A tryptophan sits on a helix near the C-terminus of our target, an Immunity protein 35 domain-containing protein from Chitinophagaceae. Its broad indole ring marks one end of the site covered by our binder, a 123-residue nanobody.

Target sequence: MLNFEQAKVIALSKLKEIENEAKIRLAFFENDTLSFDYGWVFFYQSEEFVKTGDTQNMIGGNAPILIDKYDGNIYLTGTRKDIKEYVKIYSEFKKTWLS

Starting nanobody: QVQLVESGGGLVQAGGSLRLSCTASGRTSGYDQMAWFRQAPGKERDRVSAIQLEFSVKWYHDSVKGRFTISRDNAKNTVYLQMNSLKPEDTAVYYCAAAEDYISKDFSDNSYWGQGTQVTVSS

Backbone model:
């Protein structure tokens, strides 16, 4: 089972992959990381927006990164639903199949 | 209602591969996950793999991890089970199922099941 620091390393590696594809610097909202029964959700935006709050630097398609603490798998959630709904969908599936 | 049709079973030598398909027709809502089960003669039906349809969260039984891959084709309402490195122990009737919640080993009224496809792995 991963601890938070291990999960953050995995999430950062995924963020760098997205950063390279998008050709824009990205950063996590460090204080907003969501913890839940099956892992963590990491929120990100352009590095400049994270630093300055200037909305001209906001990007779209910045689906939060979900890391499962038990198997280390990575999921990009989405931007069409509230994050709590994505977490609920994920958690219900894991309850069904982990038990 | 939803009808599930499995295909892709057959006879294969150990170490070989097969790809099972499960195509859903009829009502396209009212379920949010699909799963594969298998039943060997004289044994209980076992869970093999499952996929959550919203963003493709996947589950695998430990006995098939690394060998089997579940996936979906959104355009065709089809879920696949790619079975690689097959062993004689994988011999069973494979069933596809769909449900909104936990899919039990017993055919429940709140889940949909296909009729099954035979997979036979010869040594």
């Amino acid at each position: 089972m991963l601890n938070f620091e291990q999960a953050k390393v995995i999430a950062l590696s995924k963020l760098k992959e997205i950063e390279n594809e998008a050709k824009i610097r990205l950063a996590f909202f460090e204080n907003d990381t969501l913890s839940f029964d099956y892992g963590w959700v990491f929120f990100y935006q352009s590095e400049e927006f994270v630093k300055t709050g200037d909305t001209q630097n906001m990007i779209g398609g910045n689906a939060p990164i979900l890391i499962d603490k038990y198997d280390g798998n990575i999921y990009l959630t989405g931007t069409r639903k509230d994050i709590k709904e994505y977490v609920k969908i994920y958690s219900e599936f894991k309850k069904t199949w982990l038990s | 209602q939803v009808q599930l049709v499995e295909s892709g079973g057959g006879l294969v030598q150990a170490g070989g591969s097969l790809r099972l398909s499960c195509t859903a027709s009829g009502r396209t809502s009212g379920y949010d996950q699909m799963a594969w089960f298998r039943q060997a003669p004289g044994k209980e039906r076992d869970r093999v793999s499952a996929i959550q349809l919203e963003f493709s969260v996947k589950w695998y039984h430990d006995s098939v991890k690394g060998r089997f891959t579940i996936s979906r084709d959104n355009a065709k309402n089809t879920v696949y089970l790619q079975m690689n490195s097959l062993k004689p122990e994988d011999t069973a009737v494979y069933y596809c199922a769909a449900a909104e919640d936990y899919i039990s080993k017993d055919f429940s009224d709140n889940s949909y099941w296909g009729q099954g496809t035979q997979v036979t792995v010869s040594s």

Every structure and every change in binding here is computed rather than measured. Numbering runs sequentially along each chain, not by an antibody scheme.

In the starting model, the target's Trp97 touches binder residues Gln33, Ala35, Phe37, Arg47, Ala50 and Trp59. Further along, the binder's CDR2 lies across the target's Tyr86, Ile89, Tyr90 and Phe93. Each mutant is made from, and compared with, the best design so far, which we call the baseline.

## Aspartate at 57

Q: Does V57D leave the binder's predicted affinity intact?

A: Yes, it stays about the same. Val57 in CDR2 rests against the target's Tyr75, Tyr90 and Phe93. Aspartate loses Tyr90 but adds a hydrogen bond to Tyr75 and a salt bridge to the target's Lys94. The polar gains may offset the lost packing. The baseline keeps valine.

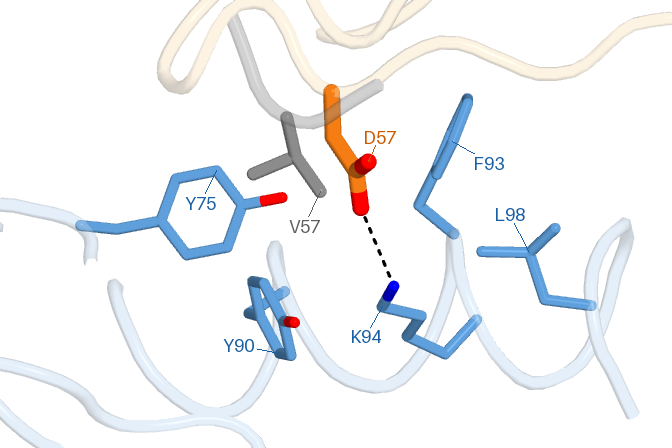
V57D, with the old side chain in gray, the new one in orange, and target residues Tyr75, Tyr90, Phe93, Lys94 and Leu98 in blue. Here and below, any dashes link polar atoms that lie close in one sampled model; the discussion ignores those that don't recur across predictions.

## Isoleucine at 59

Q: Does W59I make the nanobody bind better?

A: No, it is predicted to bind worse. Trp59 in CDR2 lies against the target's Phe93 and Trp97 and hydrogen-bonds to the Trp97 backbone. The mutant yields no reliable pose, plausibly because isoleucine supplies neither the wide ring nor its hydrogen-bond donor. Tryptophan stays.

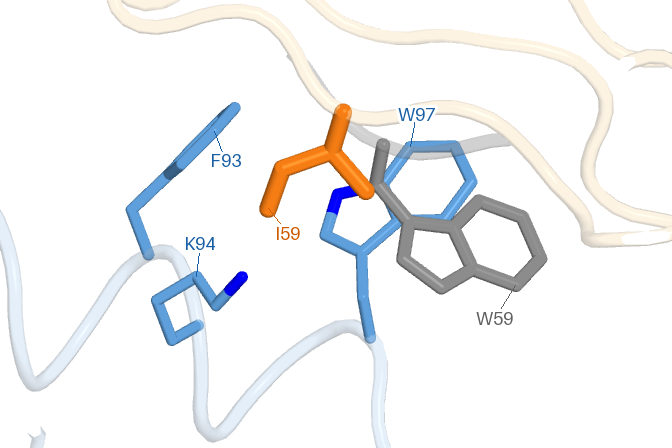
W59I beside the target's Phe93, Lys94 and Trp97.

## Isoleucine at 57

Q: Which direction does binding move with V57I?

A: Nowhere much; the prediction stays flat. Like valine, isoleucine is branched and nonpolar, and it meets the same target rings, Tyr75, Tyr90 and Phe93. The extra carbon finds no new partner, and the mutation is not kept.

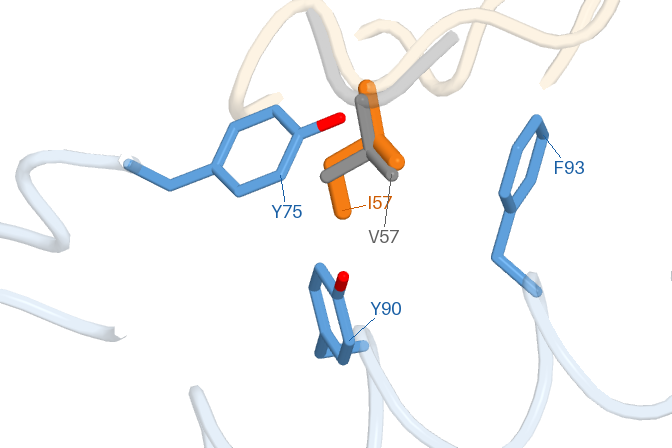
V57I among the target's Tyr75, Tyr90 and Phe93.

## Isoleucine at 105

Q: Would K105I leave the nanobody binding any differently from the baseline?

A: Yes, it is predicted to bind more strongly. Lys105 in CDR3 has no consistent contact with the target, whereas isoleucine settles against the target's Trp97. A compact hydrocarbon probably suits that indole better than a flexible, charged chain does. Nearby, the binder's Tyr102 also picks up contact with the target's Lys88. K105I joins the baseline.

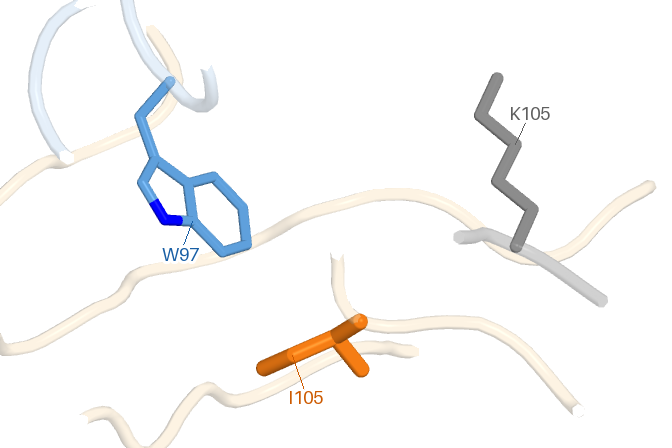
K105I and the target's Trp97, with the old binder overlaid on the new pose.

## Arginine at 50

Q: Does A50R weaken binding?

A: Yes, and the predicted loss is large. Ala50 in CDR2 tucks its methyl group against the target's Phe93 and Trp97. With arginine, the binder cannot be placed with confidence. The likely reason is that a space fitting a methyl has no room for a long, charged side chain. Alanine remains.

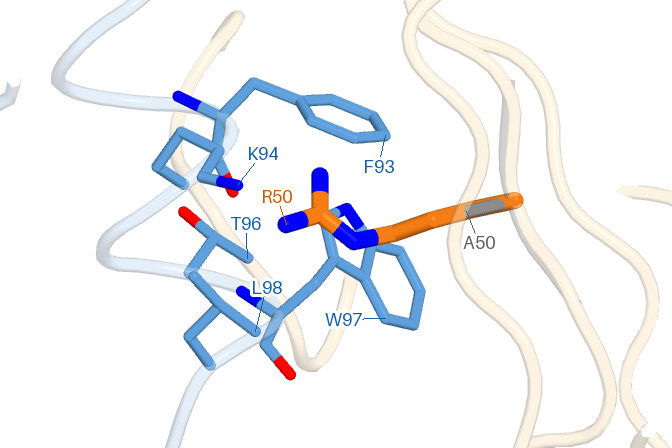
A50R overlaid on the earlier design's pose, near the target's Phe93, Lys94, Thr96, Trp97 and Leu98.

## Arginine at 33

Q: Does Q33R damage binding to the target?

A: It does; modelled binding suffers badly. Gln33 in CDR1 leans on the target's Phe93 and hydrogen-bonds to Trp97, while the mutant has no dependable pose. Arginine is longer, carries a charge and lacks glutamine's hydrogen-bond acceptor, any of which could spoil the fit. Glutamine stays.

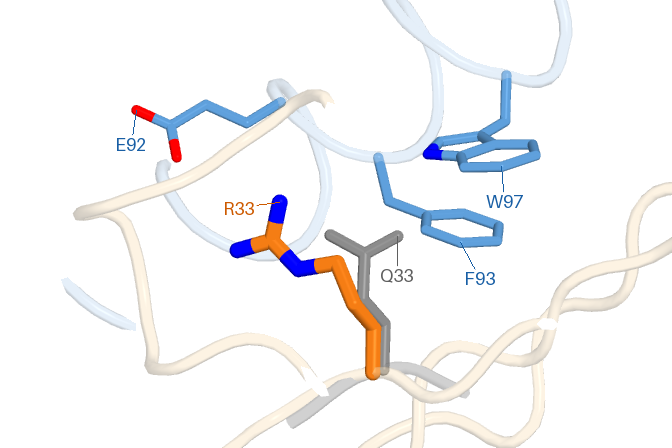
Q33R with the target's Glu92, Phe93 and Trp97.

## Aspartate at 54

Q: Does E54D leave affinity intact?

A: No, predicted affinity drops sharply. Glu54 in CDR2, which pairs with the target's Arg80 in the starting model, rests against the target's Tyr86 in the current baseline. Aspartate keeps the charge but is one carbon shorter, and no convincing complex emerges. Reach may matter here, although the contacts do not explain so large a loss. Glutamate is retained.

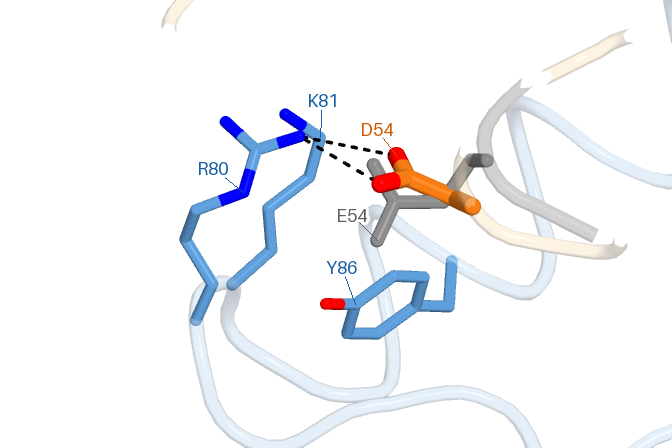
E54D near the target's Arg80, Lys81 and Tyr86.

## Leucine at 55

Q: Does F55L make the nanobody bind the target better?

A: Yes, predicted binding goes up by a wide margin. Phe55 in CDR2 touches the target's Tyr75, Thr77, Tyr86, Ile89 and Tyr90. Leucine keeps all of these except Tyr75, and the binder's neighbouring Glu54 gains a salt bridge to the target's Lys81.

Leucine is still hydrophobic but is smaller than a phenylalanine, so it may sit more comfortably in this patch and let the loop settle. Touching more residues need not mean fitting better. The baseline now carries K105I+F55L.

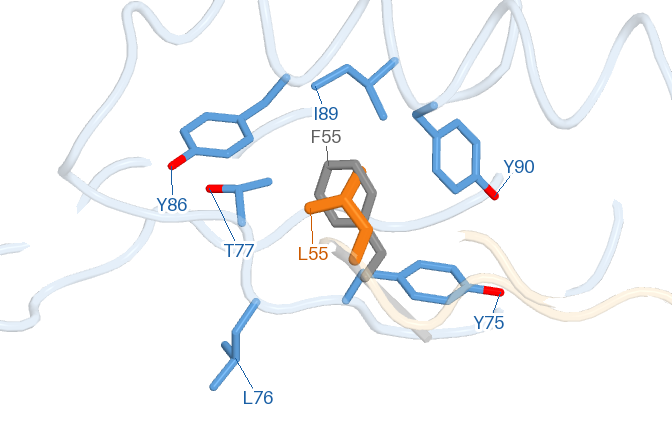
F55L against the target's Tyr75, Leu76, Thr77, Tyr86, Ile89 and Tyr90.

## Alanine at 58

Q: Which way does binding move with K58A?

A: Downward, according to the prediction. This CDR2 position only grazes the target's Phe93, as either lysine or alanine, and the changes appear elsewhere. The binder's Arg47 loses its hydrogen bond to the target's Thr96 backbone, and the binder's Tyr102 loses its bond to the target's Glu85. New contact between binder Phe107 and target Trp97 apparently fails to compensate. The effect looks indirect, and lysine stays.

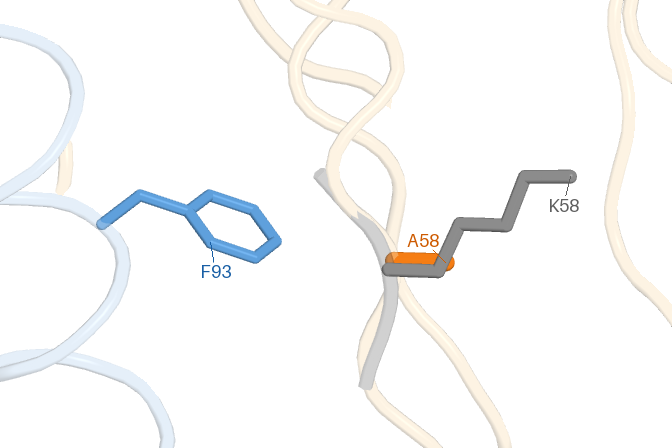
K58A next to the target's Phe93.

## Proline at 57

Q: Would the V57P mutant bind any differently from the baseline?

A: Yes, more weakly in the model. Proline keeps valine's contacts with the target's Tyr75, Tyr90 and Phe93. Elsewhere, binder Trp59 gains contact with target Leu98, while the hydrogen bond from binder Tyr102 to target Glu85 disappears. Since aspartate and isoleucine are both tolerated here, proline's constrained backbone and missing amide hydrogen are plausible culprits. Valine remains.

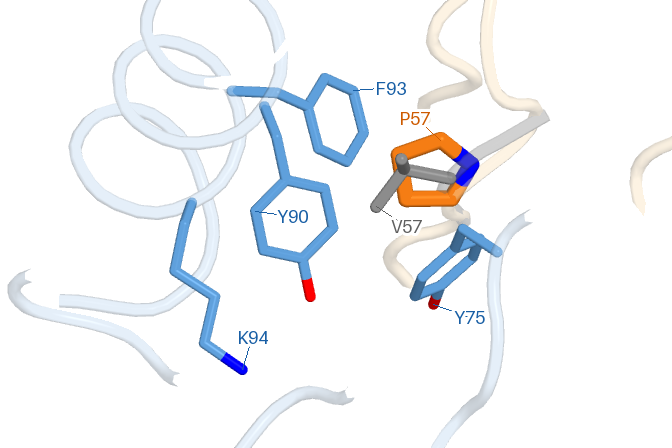
V57P with the target's Tyr75, Tyr90, Phe93 and Lys94.

## Glutamate at 52

Q: Does Q52E weaken binding?

A: Yes, it is predicted to. Both side chains at this CDR2 position lie against the target's Ile89 and Phe93, but the mutant loses the salt bridge from binder Glu54 to target Lys81. The shape hardly changes, which points to charge: a carboxylate may be costly against a nonpolar surface and close to another acid. The baseline keeps glutamine.

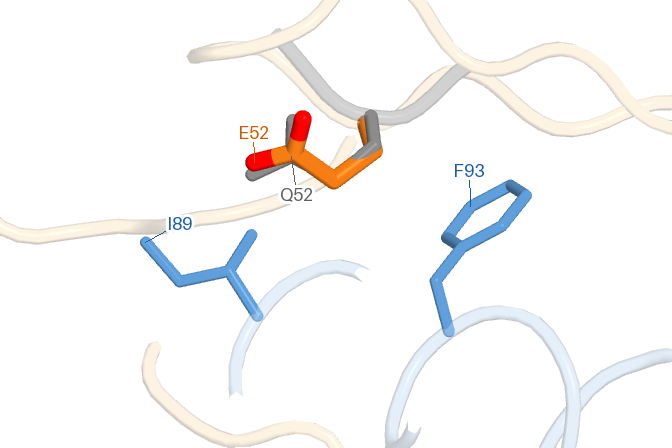
Q52E beside the target's Ile89 and Phe93.

## Serine at 102

Q: Does Y102S harm binding to the target?

A: It doesn't; computed binding is about level. Tyr102 in CDR3 hydrogen-bonds to the target's Glu85 and rests on Ile89, whereas serine only brushes the target's Glu92, Phe93 and Thr96. Meanwhile, the target's Trp97 loses contact with binder Ile105 and gains binder Phe107. The loop may be rearranging to compensate. With no clear gain, tyrosine stays.

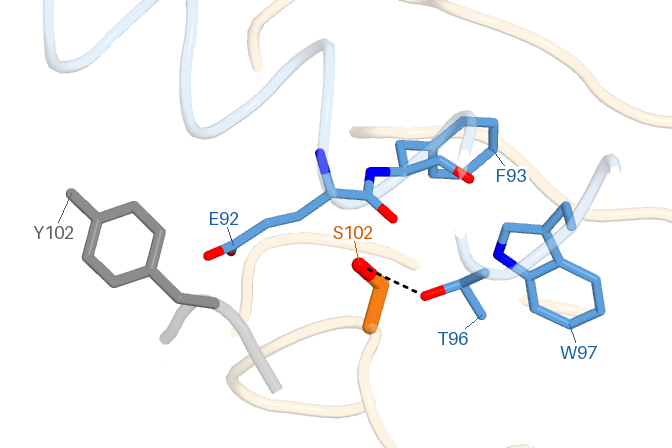
Y102S with the target's Glu92, Phe93, Thr96 and Trp97, the old binder overlaid on the new pose.

## Threonine at 55

Q: Does L55T preserve the binder's affinity?

A: No, predicted affinity falls steeply. The binder's Leu55 nestles among the target's Thr77, Tyr86, Ile89 and Tyr90, and with threonine the pose becomes uncertain. A shorter side chain bearing a hydroxyl probably covers too little of this largely nonpolar patch. Leucine is kept.

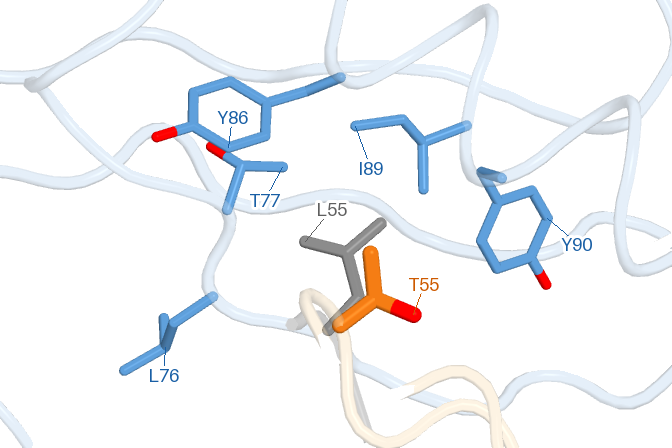
L55T overlaid on the earlier design's pose, with the target's Leu76, Thr77, Tyr86, Ile89 and Tyr90.

## Glutamine at 55

Q: Does L55Q improve binding?

A: No, the mutant is predicted to bind far worse. Glutamine is long enough to reach where leucine does, but it would bring a polar amide to the target's Tyr86, Ile89 and Tyr90. No trustworthy pose results, which suggests that length without hydrophobicity is not enough. The baseline is unchanged.

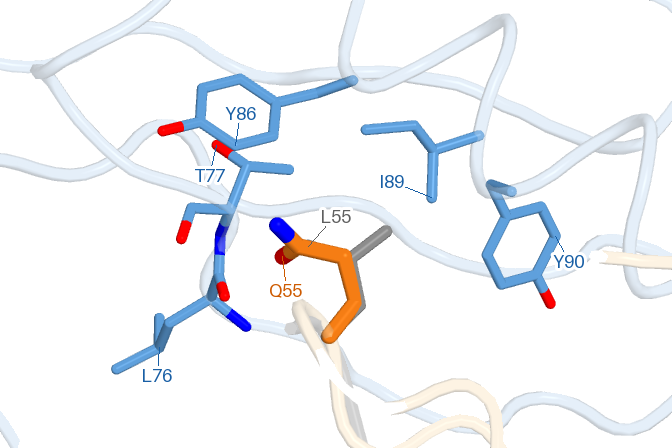
L55Q placed on the earlier design's pose, beside the target's Leu76, Thr77, Tyr86, Ile89 and Tyr90.

## Asparagine at 58

Q: In which direction does K58N move binding?

A: Downward in the model. Asparagine, like lysine, makes only glancing contact with the target's Phe93, yet the salt bridge between binder Glu54 and target Lys81 is lost. Taken with K58A, this hints that lysine helps hold the binder's surface in shape, though its own target contact does not show how. Lysine stays.

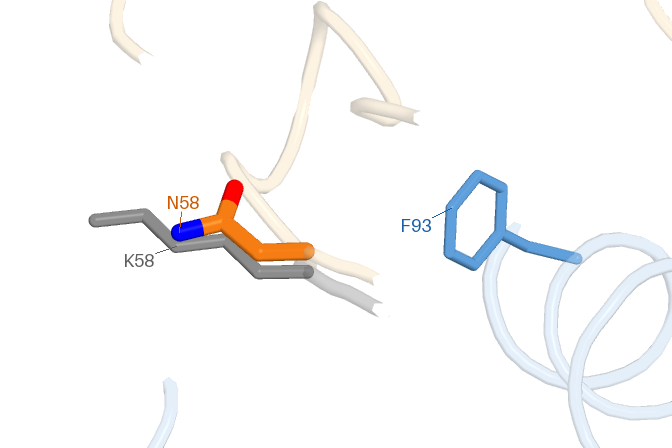
K58N alongside the target's Phe93.

## Lysine at 55

Q: Would L55K change how well the nanobody binds?

A: Yes, it is expected to bind much more weakly. Leucine's packing against the target's Thr77, Tyr86, Ile89 and Tyr90 gives way to a complex with no well-defined arrangement. Lysine has a hydrocarbon stem, but burying its charged tip here is probably too costly. Leucine remains.

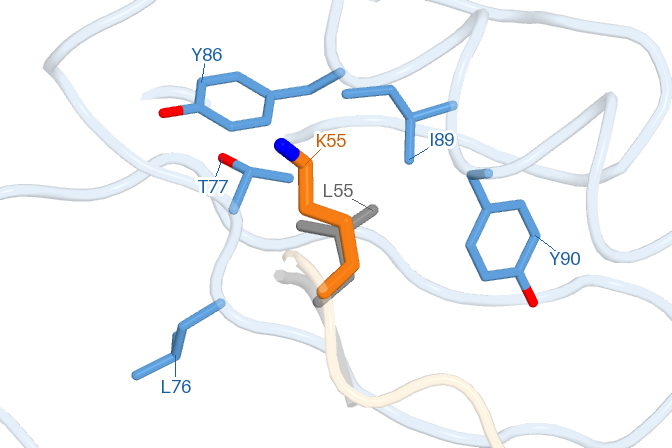
L55K set on the earlier design's pose, near the target's Leu76, Thr77, Tyr86, Ile89 and Tyr90.

## Asparagine at 102

Q: Does Y102N weaken binding?

A: No, predicted binding looks essentially unaffected. The binder gives up tyrosine's hydrogen bond to the target's Glu85 and its contact with Ile89, and asparagine merely skims the target's Glu92. Serine fares similarly, so the tyrosine's contacts seem to add little overall. The mutation is not carried forward.

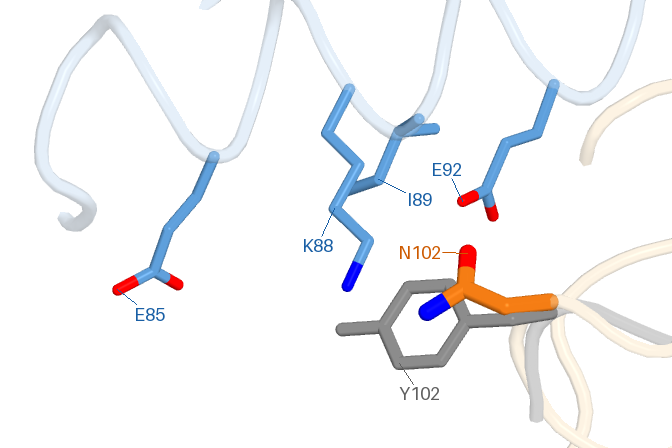
Y102N with the target's Glu85, Lys88, Ile89 and Glu92.

## What this target wants

The best design is F55L+K105I, which is predicted to bind far better than the starting nanobody. Its interface is modelled with moderate confidence.

Final nanobody: QVQLVESGGGLVQAGGSLRLSCTASGRTSGYDQMAWFRQAPGKERDRVSAIQLELSVKWYHDSVKGRFTISRDNAKNTVYLQMNSLKPEDTAVYYCAAAEDYISIDFSDNSYWGQGTQVTVSS

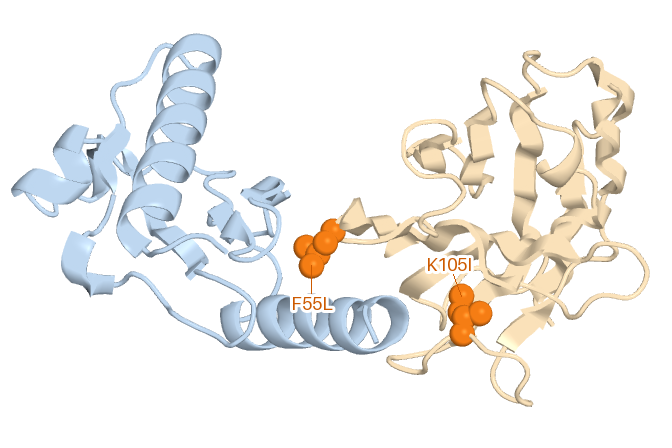
The whole final complex, with the target in pale blue, the binder in pale orange, and the side chains changed by F55L+K105I as orange spheres.

The predictions favor close, mostly nonpolar packing around the target's Phe93 and Trp97. On the binder, that means a large aromatic with a hydrogen-bond donor at Trp59, a small residue at Ala50, a neutral amide at Gln33 and a hydrophobic side chain at Ile105. The binder's Ala35, Phe37 and Arg47 complete the cradle around the target's tryptophan, but no mutant tests them.

At the patch formed by the target's Thr77, Tyr86, Ile89 and Tyr90, they favor a medium-sized aliphatic side chain at binder position 55, where leucine does far better than phenylalanine. Beside it, the binder does best with a full-length glutamate at 54, within reach of the target's Lys81, and an uncharged glutamine at 52. The binder's Lys58 is worth keeping despite its faint contact. There is more freedom at binder position 57, which accepts isoleucine or aspartate, and at 102, which accepts serine or asparagine.

The binder changes to avoid most, by predicted cost, are polar or charged residues at 55, arginine at 33 or 50, and a shortened acid at 54. Isoleucine at 59, proline at 57, a negative charge at 52 and alanine or asparagine at 58 are also disfavored.